Shaping a minibinder against a Winogradskyella lipocalin-like protein

The target is a lipocalin-like domain-containing protein from the bacterium Winogradskyella. Its binding site spans several strands, neighboring loops and a helical stretch, mixing hydrophobic side chains with charged ones.

Target sequence: MRTSIYTLLLLLLFTSCKNENVENSKSVNESKPSEQSTETPLEGNWEMIGFYNYKDNKVIDSFRTNEGYRQVKMFNKNKVMWSKLVPTDSIEWFGYGSYTATDSTLTEQMQYGSSVMNQIIAEQKEFNYKLVVTKNTFSQIRTDDEGNAVYSENYRRIN

The starting binder has 81 residues and meets the target with two helices: SEEIEKERKRLIAEAIRLIAKIQKTQRSLANFMSLLDRTIENQGPNSSDAFMLIDAISAVFSRLIIQAIQLDDTLDELFDL

Modelled complex:
């Protein structure tokens, strides 16, 4: 029984290494500082217009934000903030933090936000996405541990 | 012996401490799972909020596993006295 629990937990730890969710591997002190990014096409204000679901890296469903739901996301040179209107729920959703981006990736370090967001940040504050960006649109794409797309949030530039 | 009884008391106290930590971690997990269920109901299963909650659940679950290992180690030491 004790040998069995060690073996099982060791196997879980090996598979969890790709997640980087073992507490110590994602501590603030062990995160390398992101290189200071140059100004990116993300700078500005954006409104979420919909999202995609993926399977086998292909879009299998698309959805619009047309049920009174709104999300606005704002970037300056190195800071990001967002807020959401969910008319069917009293839970508040908003966050503030820093970000870095390349032409194909977005990494956010959330610092604080609404009560639920603060609880999430206490457990996981780094959020990594693939990025597809043009002058007037962007998509942030959540991937699984193998790098396959799972869903995306799709935004249109307000300004 | 007195040394063994001292060590037994220390290990029992450590096990009780670890059990309390595990119980706290289990309550946090239940809270995030309740928030996830509510978020899925209100926003669907493929919202960013749902995925952020899943990330938090994964982190809490990893912490629970570490705590379980620590408790098992403490119990092994206790049985070896």
């Amino acid at each position: 029984m004790r040998t069995s629990i060690y073996t099982l937990l060791l196997l879980l730890l090996f598979t969890s290494c790709k997640n980087e969710n073992v507490e110590n591997s994602k501590s603030v002190n062990e995160s390398k500082p992101s290189e200071q990014s140059t100004e990116t096409p993300l700078e500005g204000n954006w409104e979420m217009i919909g999202f995609y679901n993926y399977k086998d890296n292909k879009v299998i469903d698309s959805f619009r934000t047309n049920e009174g739901y709104r999300q606005v996301k704002m970037f300056n040179k190195n800071k990001v903030m967002w807020s959401k209107l969910v008319p069917t729920d009293s839970i508040e959703w908003f966050g503030y933090g820093s970000y870095t981006a390349t032409d194909s990736t977005l990494t956010e370090q959330m610092q604080y936000g609404s009560s639920v967001m603060n609880q999430i940040i206490a457990e996981q504050k780094e959020f990594n996405y693939k990025l597809v960006v043009t002058k007037n649109t962007f998509s942030q794409i959540r991937t699984d541990d193998e790098g396959n797309a799972v869903y995306s949030e799709n935004y249109r530039r307000i300004n | 012996s007195e040394e063994i009884e001292k060590e037994r008391k220390r290990l029992i106290a450590e096990a009780i401490r670890l059990i309390a930590k595990i119980q706290k971690t289990q309550r946090s997990l239940a809270n995030f799972m309740s928030l996830l269920d509510r978020t899925i109901e209100n926003q669907g299963p493929n919202s960013s909020d749902a995925f952020m909650l899943i990330d938090a659940i994964s982190a809490v679950f990893s912490r629970l596993i570490i705590q379980a290992i620590q408790l098992d180690d403490t119990l092994d030491e206790l049985f070896d006295l």

Nothing here is measured experimentally; all structures and binding effects are computational predictions. Each trial mutates the binder and is compared with the parent, the best design so far.

What does Asp55His do to a residue that touches target Gln124 and forms a salt bridge with Arg142? The mutant is predicted to bind worse. Histidine contacts target Gln124 and Phe127 but loses the bridge, probably because it has no negative charge.

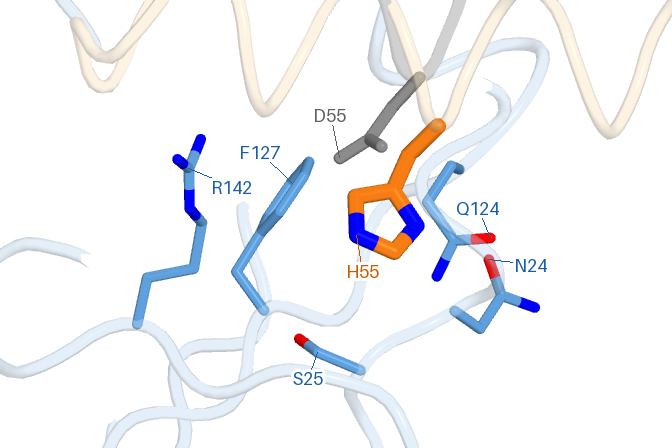
Asp55His near target Gln124, Phe127 and Arg142, with the old side chain gray, the new one orange and target residues blue. Here and below, any dashes link polar atoms that lie close in one sampled model; the description keeps to bonds found in a majority of the models.

How do Arg38His and Leu53Ile fare together? Arg38 bonds with target Asp89 and Ser90 and touches Ile91, while Leu53 lies against Trp93 and Ile120. Predicted affinity decreases sharply. The binder sits differently, with His38 making no lasting contact and Ile53 meeting target Tyr151. Either mutation could have released an anchor.

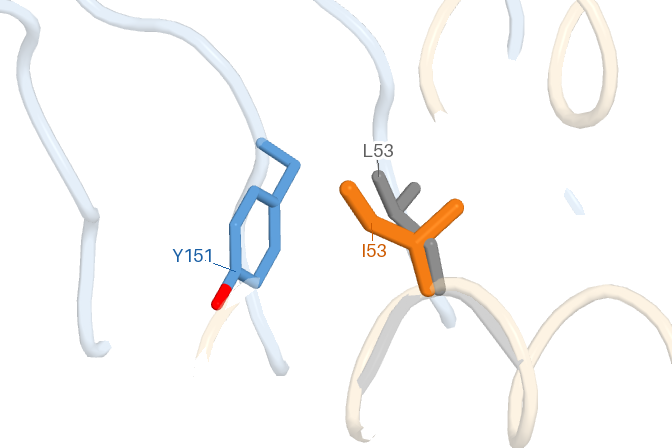
Leu53Ile beside target Tyr151, with the old binder overlaid on the new pose.

What about Asp55Trp, at the aspartate paired with target Arg142? It is computed to be unfavorable. Like histidine, tryptophan reaches target Gln124 and Phe127 without bridging to Arg142, suggesting that a ring cannot replace the charge.

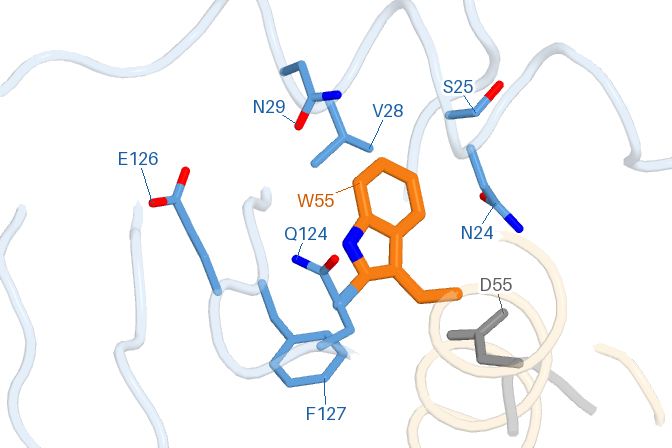
Asp55Trp near target Gln124, Glu126 and Phe127.

What follows from Phe32Trp with Arg63Pro? Phe32 rests against target Gln119, Ile120 and Glu123, and Arg63 forms a salt bridge with that glutamate. The pair is predicted to impair binding severely, and no reliable binding arrangement emerges. Proline may disrupt the second helix, or tryptophan may be too bulky.

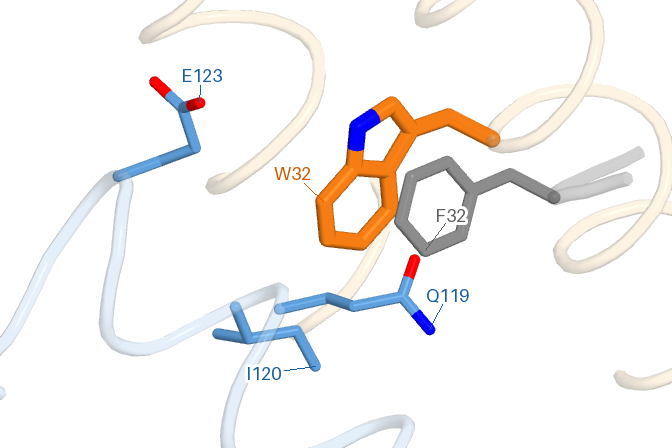
Phe32Trp with target Gln119, Ile120 and Glu123.

How does the binder respond to Arg63Leu and Asp73Tyr? Arg63 pairs with target Glu123, whereas Asp73 has no stable partner. It is predicted to bind much worse. Neither new residue holds onto the target, and binder Ala56 also loses Glu123. The missing salt bridge is a likely cause, though not an isolated one.

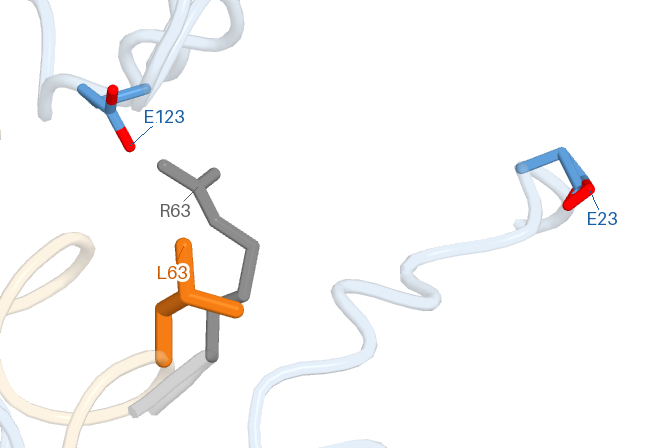
Arg63Leu with target Glu23 and Glu123.

Does Ile69Met matter, at a position with no lasting target contact? Predicted affinity is essentially unchanged. Methionine only grazes target Tyr6, probably too lightly to count.

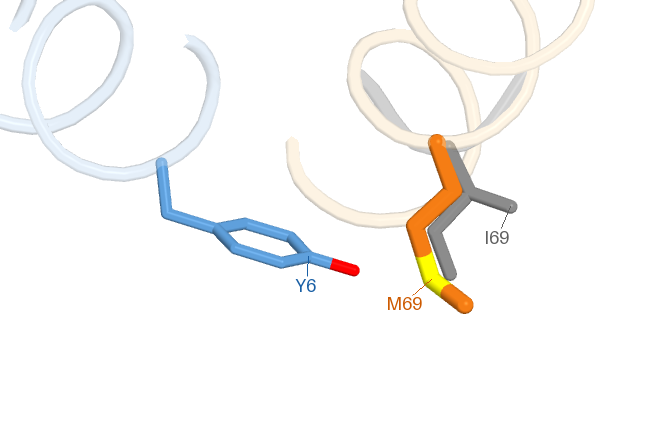
Ile69Met beside target Tyr6.

What happens with Leu35Met and Ala56Tyr? Leu35 touches target Val116, and Ala56 sits against Ile120 and Glu123. The combination is computed to be strongly unfavorable. In a different pose, Met35 meets target Asn53, Val150 and Tyr151, while Tyr56 meets target Phe51 and Glu153. Tyrosine plausibly cannot fit the space alanine occupied.

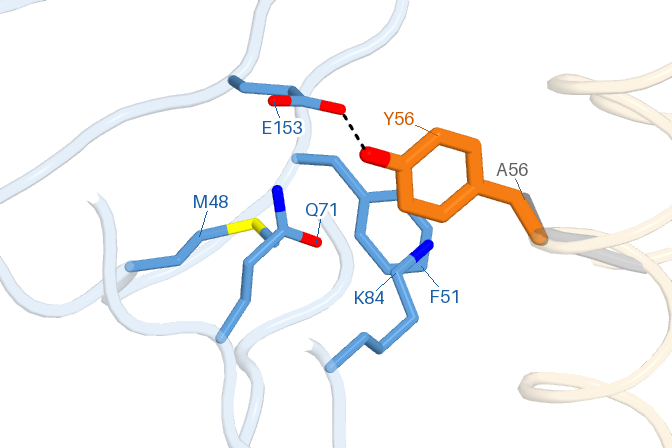
Ala56Tyr near target Phe51, Lys84 and Glu153, with the old binder overlaid on the new pose.

What do Lys21Glu and Phe51Tyr bring? Lys21 has no steady partner; binder Phe51 lies against target Arg142, Val150 and Tyr151, with a backbone hydrogen bond to Arg142. The pair is predicted to improve binding, and this design becomes the parent. Tyr51 keeps the packing but not that bond, and Glu21 stays unengaged. As the pose shifts, binder Gln43 gains a hydrogen bond to target Asp89 while binder Arg38 loses its salt bridge there. These contacts do not clearly explain the gain or which mutation supplies it.

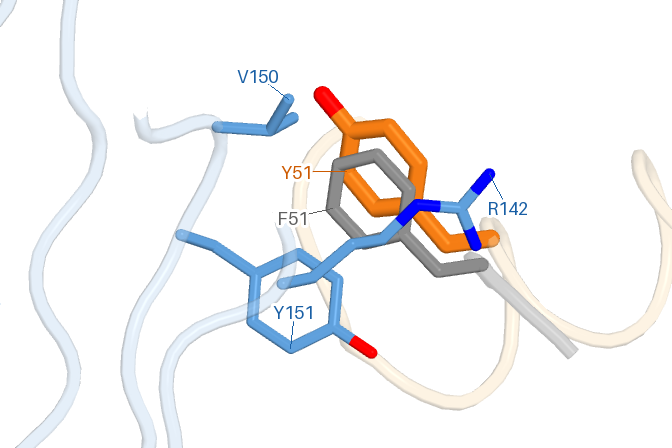
Binder Phe51Tyr against target Arg142, Val150 and Tyr151.

What is the effect of Ser47Asn with Ser48Tyr? Ser47 brushes target Phe51, and Ser48 hydrogen-bonds to Lys84 and Glu153 while touching Tyr151. Predicted affinity decreases. Asn47 has no steady partner, and Tyr48 rests against target Glu153 without either hydrogen bond. A small polar side chain probably fits position 48 better.

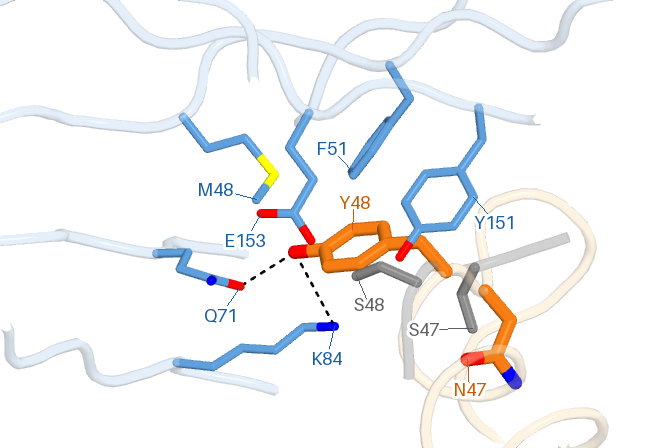
Ser48Tyr and Ser47Asn near target Phe51, Lys84, Tyr151 and Glu153.

How do Phe32Tyr and Gln43Thr play out? Phe32 covers target Gln119, Ile120 and Glu123; Gln43 touches Val86 and hydrogen-bonds to Asp89. The mutant is predicted to bind far worse. Tyr32 bonds to the backbone of target Gln119 but leaves Ile120, and Thr43 merely skims Tyr69. Lost hydrophobic packing and shorter reach may both contribute.

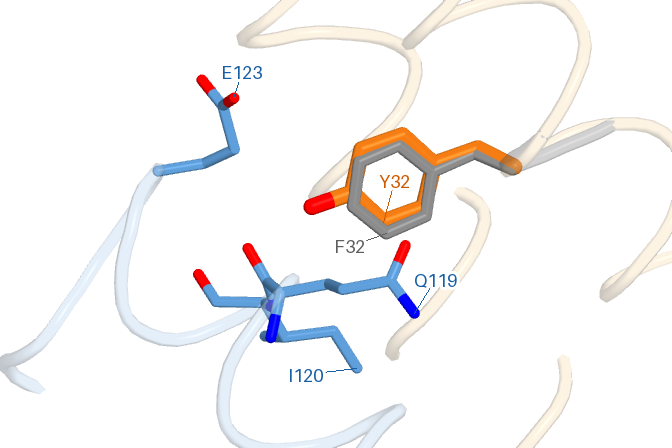
Phe32Tyr with target Gln119, Ile120 and Glu123.

What comes of Ala59Ile and Gln70Glu, where alanine touches target Glu123 and glutamine has no stable contact? The pair is computed to be about neutral. Ile59 adds contact with target Gln124, and Glu70 stays unengaged. Losses elsewhere, including binder Ser48's hydrogen bond to target Lys84, may offset the extra packing.

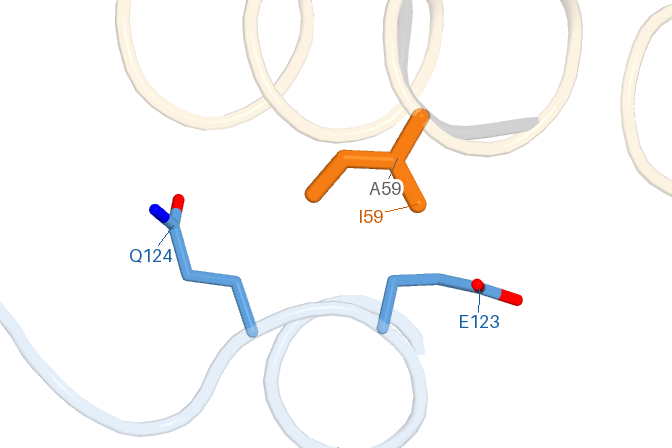
Ala59Ile beside target Glu123 and Gln124.

What does Asp49Ser do, given that aspartate forms a salt bridge with target Lys84 and a hydrogen bond with Trp93? It is predicted to bind better and is carried forward. Serine hydrogen-bonds to Lys84 and still touches Trp93, while a shift in pose restores binder Arg38's salt bridge to target Asp89. A small neutral group may be easier to bury beside tryptophan than a charge.

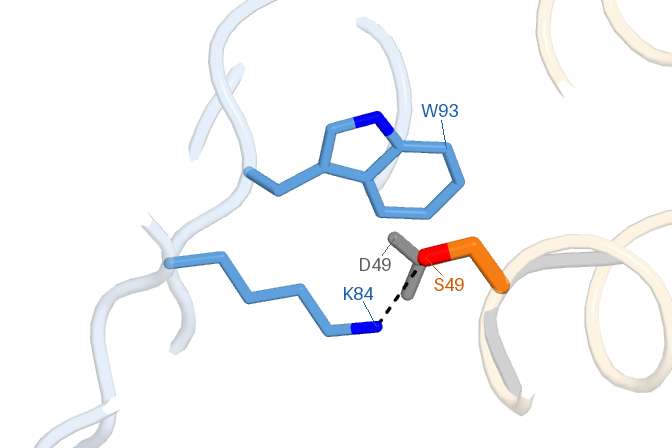
Asp49Ser with target Lys84 and Trp93.

Do Leu35Ile and Ile65His make a difference? Leu35 contacts target Val116, and Ile65 contacts Leu9. Predicted affinity stays about level. Ile35 preserves its hydrophobic contact, while His65 lets go of Leu9, suggesting that this contact outside the main site contributes little.

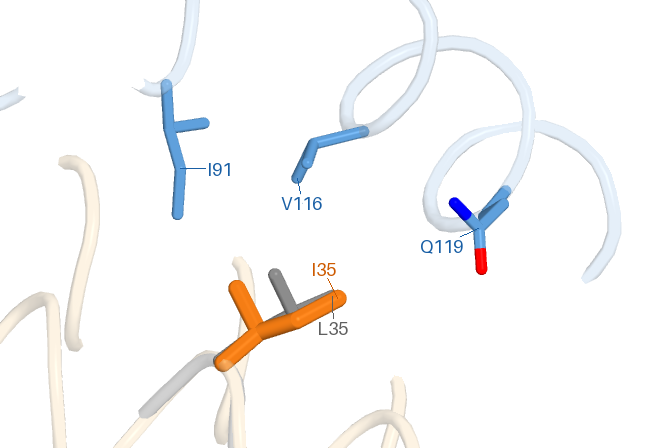
Leu35Ile near target Ile91, Val116 and Gln119.

What about Ile40Val, where isoleucine has no persistent target partner? The mutant is predicted to bind about equally well. Valine has no partner either, so trimming a carbon probably matters little to the interface.

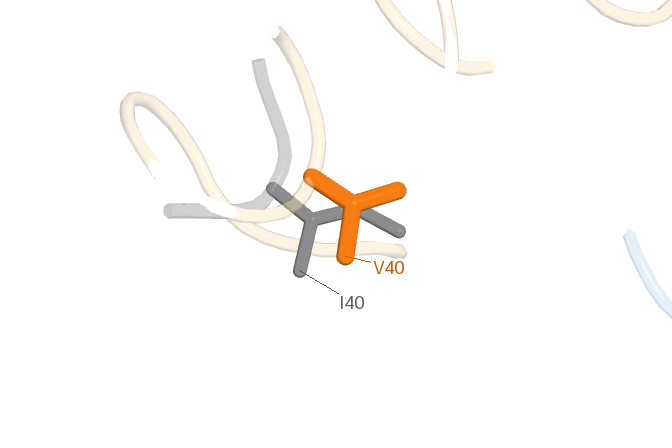
Ile40Val, with no target residue close enough to be drawn.

How does Ala59Ile fare alongside Ile66Lys? In this parent, Ala59 only brushes target Glu123, and Ile66 has no steady contact. Predicted affinity increases, and both mutations enter the parent. Ile59 rests against target Glu123 and Gln124, while Lys66 remains unengaged. Fuller packing may help, but Ala59Ile was neutral with a different companion and parent, so it cannot take sole credit.

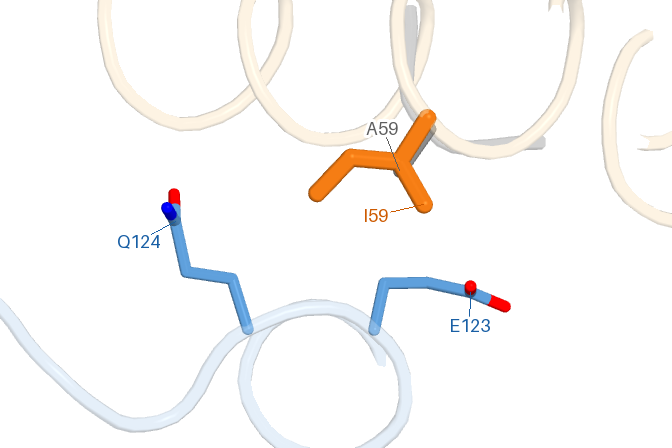
Ala59Ile with target Glu123 and Gln124.

What happens when Asn42Gln and Asp55Glu lengthen two side chains? Asn42 hydrogen-bonds to target Tyr69, Thr88 and Asp89, and Asp55 pairs with Arg142. Predicted binding hardly changes, so the parent stays. Gln42 keeps the backbone bond to Tyr69 and otherwise moves to target Ser90 and Ile91, while binder Arg38 loses Asp89 and Ser90. Glu55 retains the salt bridge, consistent with charge being what matters there.

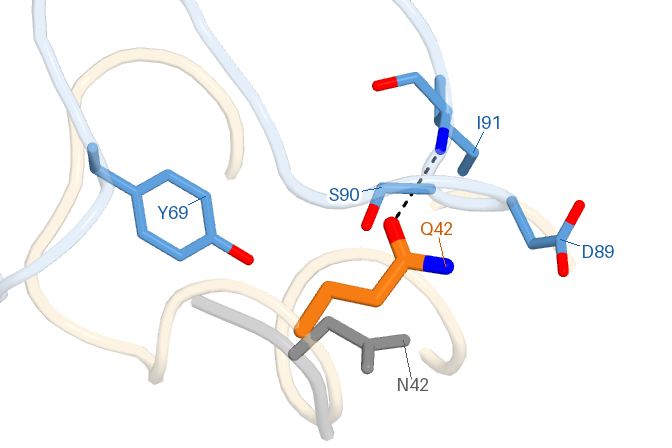
Asn42Gln near target Tyr69, Asp89, Ser90 and Ile91.

What results from Gln43Ile with Leu53Gln? Gln43 hydrogen-bonds to target Lys84 and touches Val86; Leu53 lies against Trp93 and Ile120. The pair is predicted to impair binding greatly. Ile43 contacts target Tyr69 and Val86 but cannot hydrogen-bond to Lys84, and Gln53 puts a polar amide against leucine's hydrophobic neighbors. Either mismatch could be responsible.

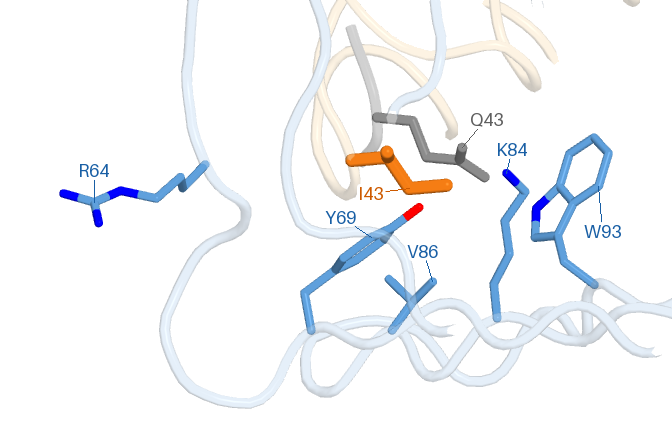
Gln43Ile near target Tyr69, Lys84, Val86 and Trp93.

How do Phe32Gln and Leu35Ile compare with the parent, where Phe32 spans target Gln119, Ile120 and Glu123 and Leu35 meets Val116? They are computed to be unfavorable. Ile35 still meets Val116, but Gln32 only grazes Gln119. Since Leu35Ile appeared in a neutral pair earlier, the lost ring is the likelier cause.

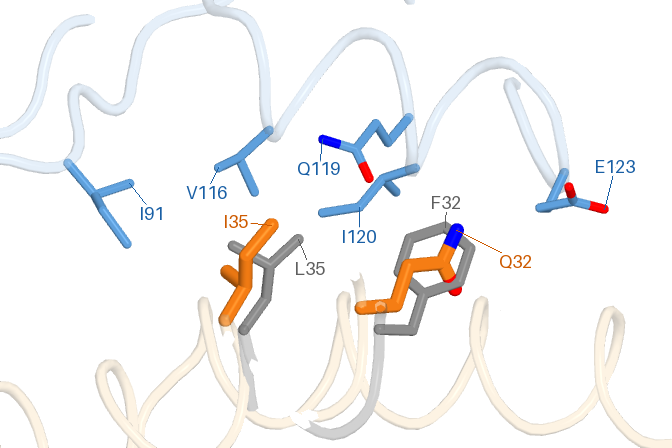
Leu35Ile and Phe32Gln near target Val116, Gln119, Ile120 and Glu123.

The best design overall carries Lys21Glu, Asp49Ser, Phe51Tyr, Ala59Ile and Ile66Lys. It has a confidently modelled interface and is predicted to bind far better than the starting binder.

Final sequence: SEEIEKERKRLIAEAIRLIAEIQKTQRSLANFMSLLDRTIENQGPNSSSAYMLIDAISIVFSRLIKQAIQLDDTLDELFDL

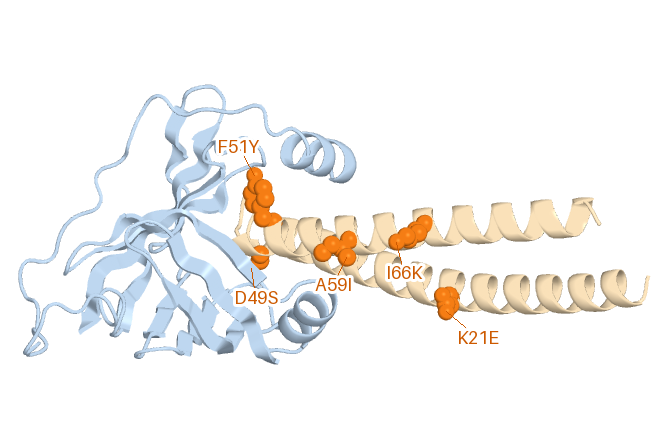
The final complex, with the target pale blue, the binder pale orange and side chains that differ from the start as orange spheres.

The predictions favor a hydrophobic center with polar partners around it, though many preferences rest on paired mutations. Binder Phe32, Leu35 and Leu53 cover target Val116, Ile120 and Trp93, with isoleucine apparently acceptable at 35. Binder Met52, never varied, reaches target Trp82, Trp93, Met117, Ile120 and Phe127. Binder Tyr51 supplies a ring against target Arg142, Val150 and Tyr151, and position 59 accommodates isoleucine beside target Glu123 and Gln124.

Around that center, the models favor an acid at binder position 55 for target Arg142, and arginines at 38 and 63 for target Asp89 and Glu123. Serines at 48 and 49 and glutamine at 43 suit target Lys84, while an amide at 42 engages the nearby target loop. They argue against rings at 48, 55 or 56, replacing Phe32, a polar residue at 53, a short or hydrophobic one at 43, and giving up either arginine.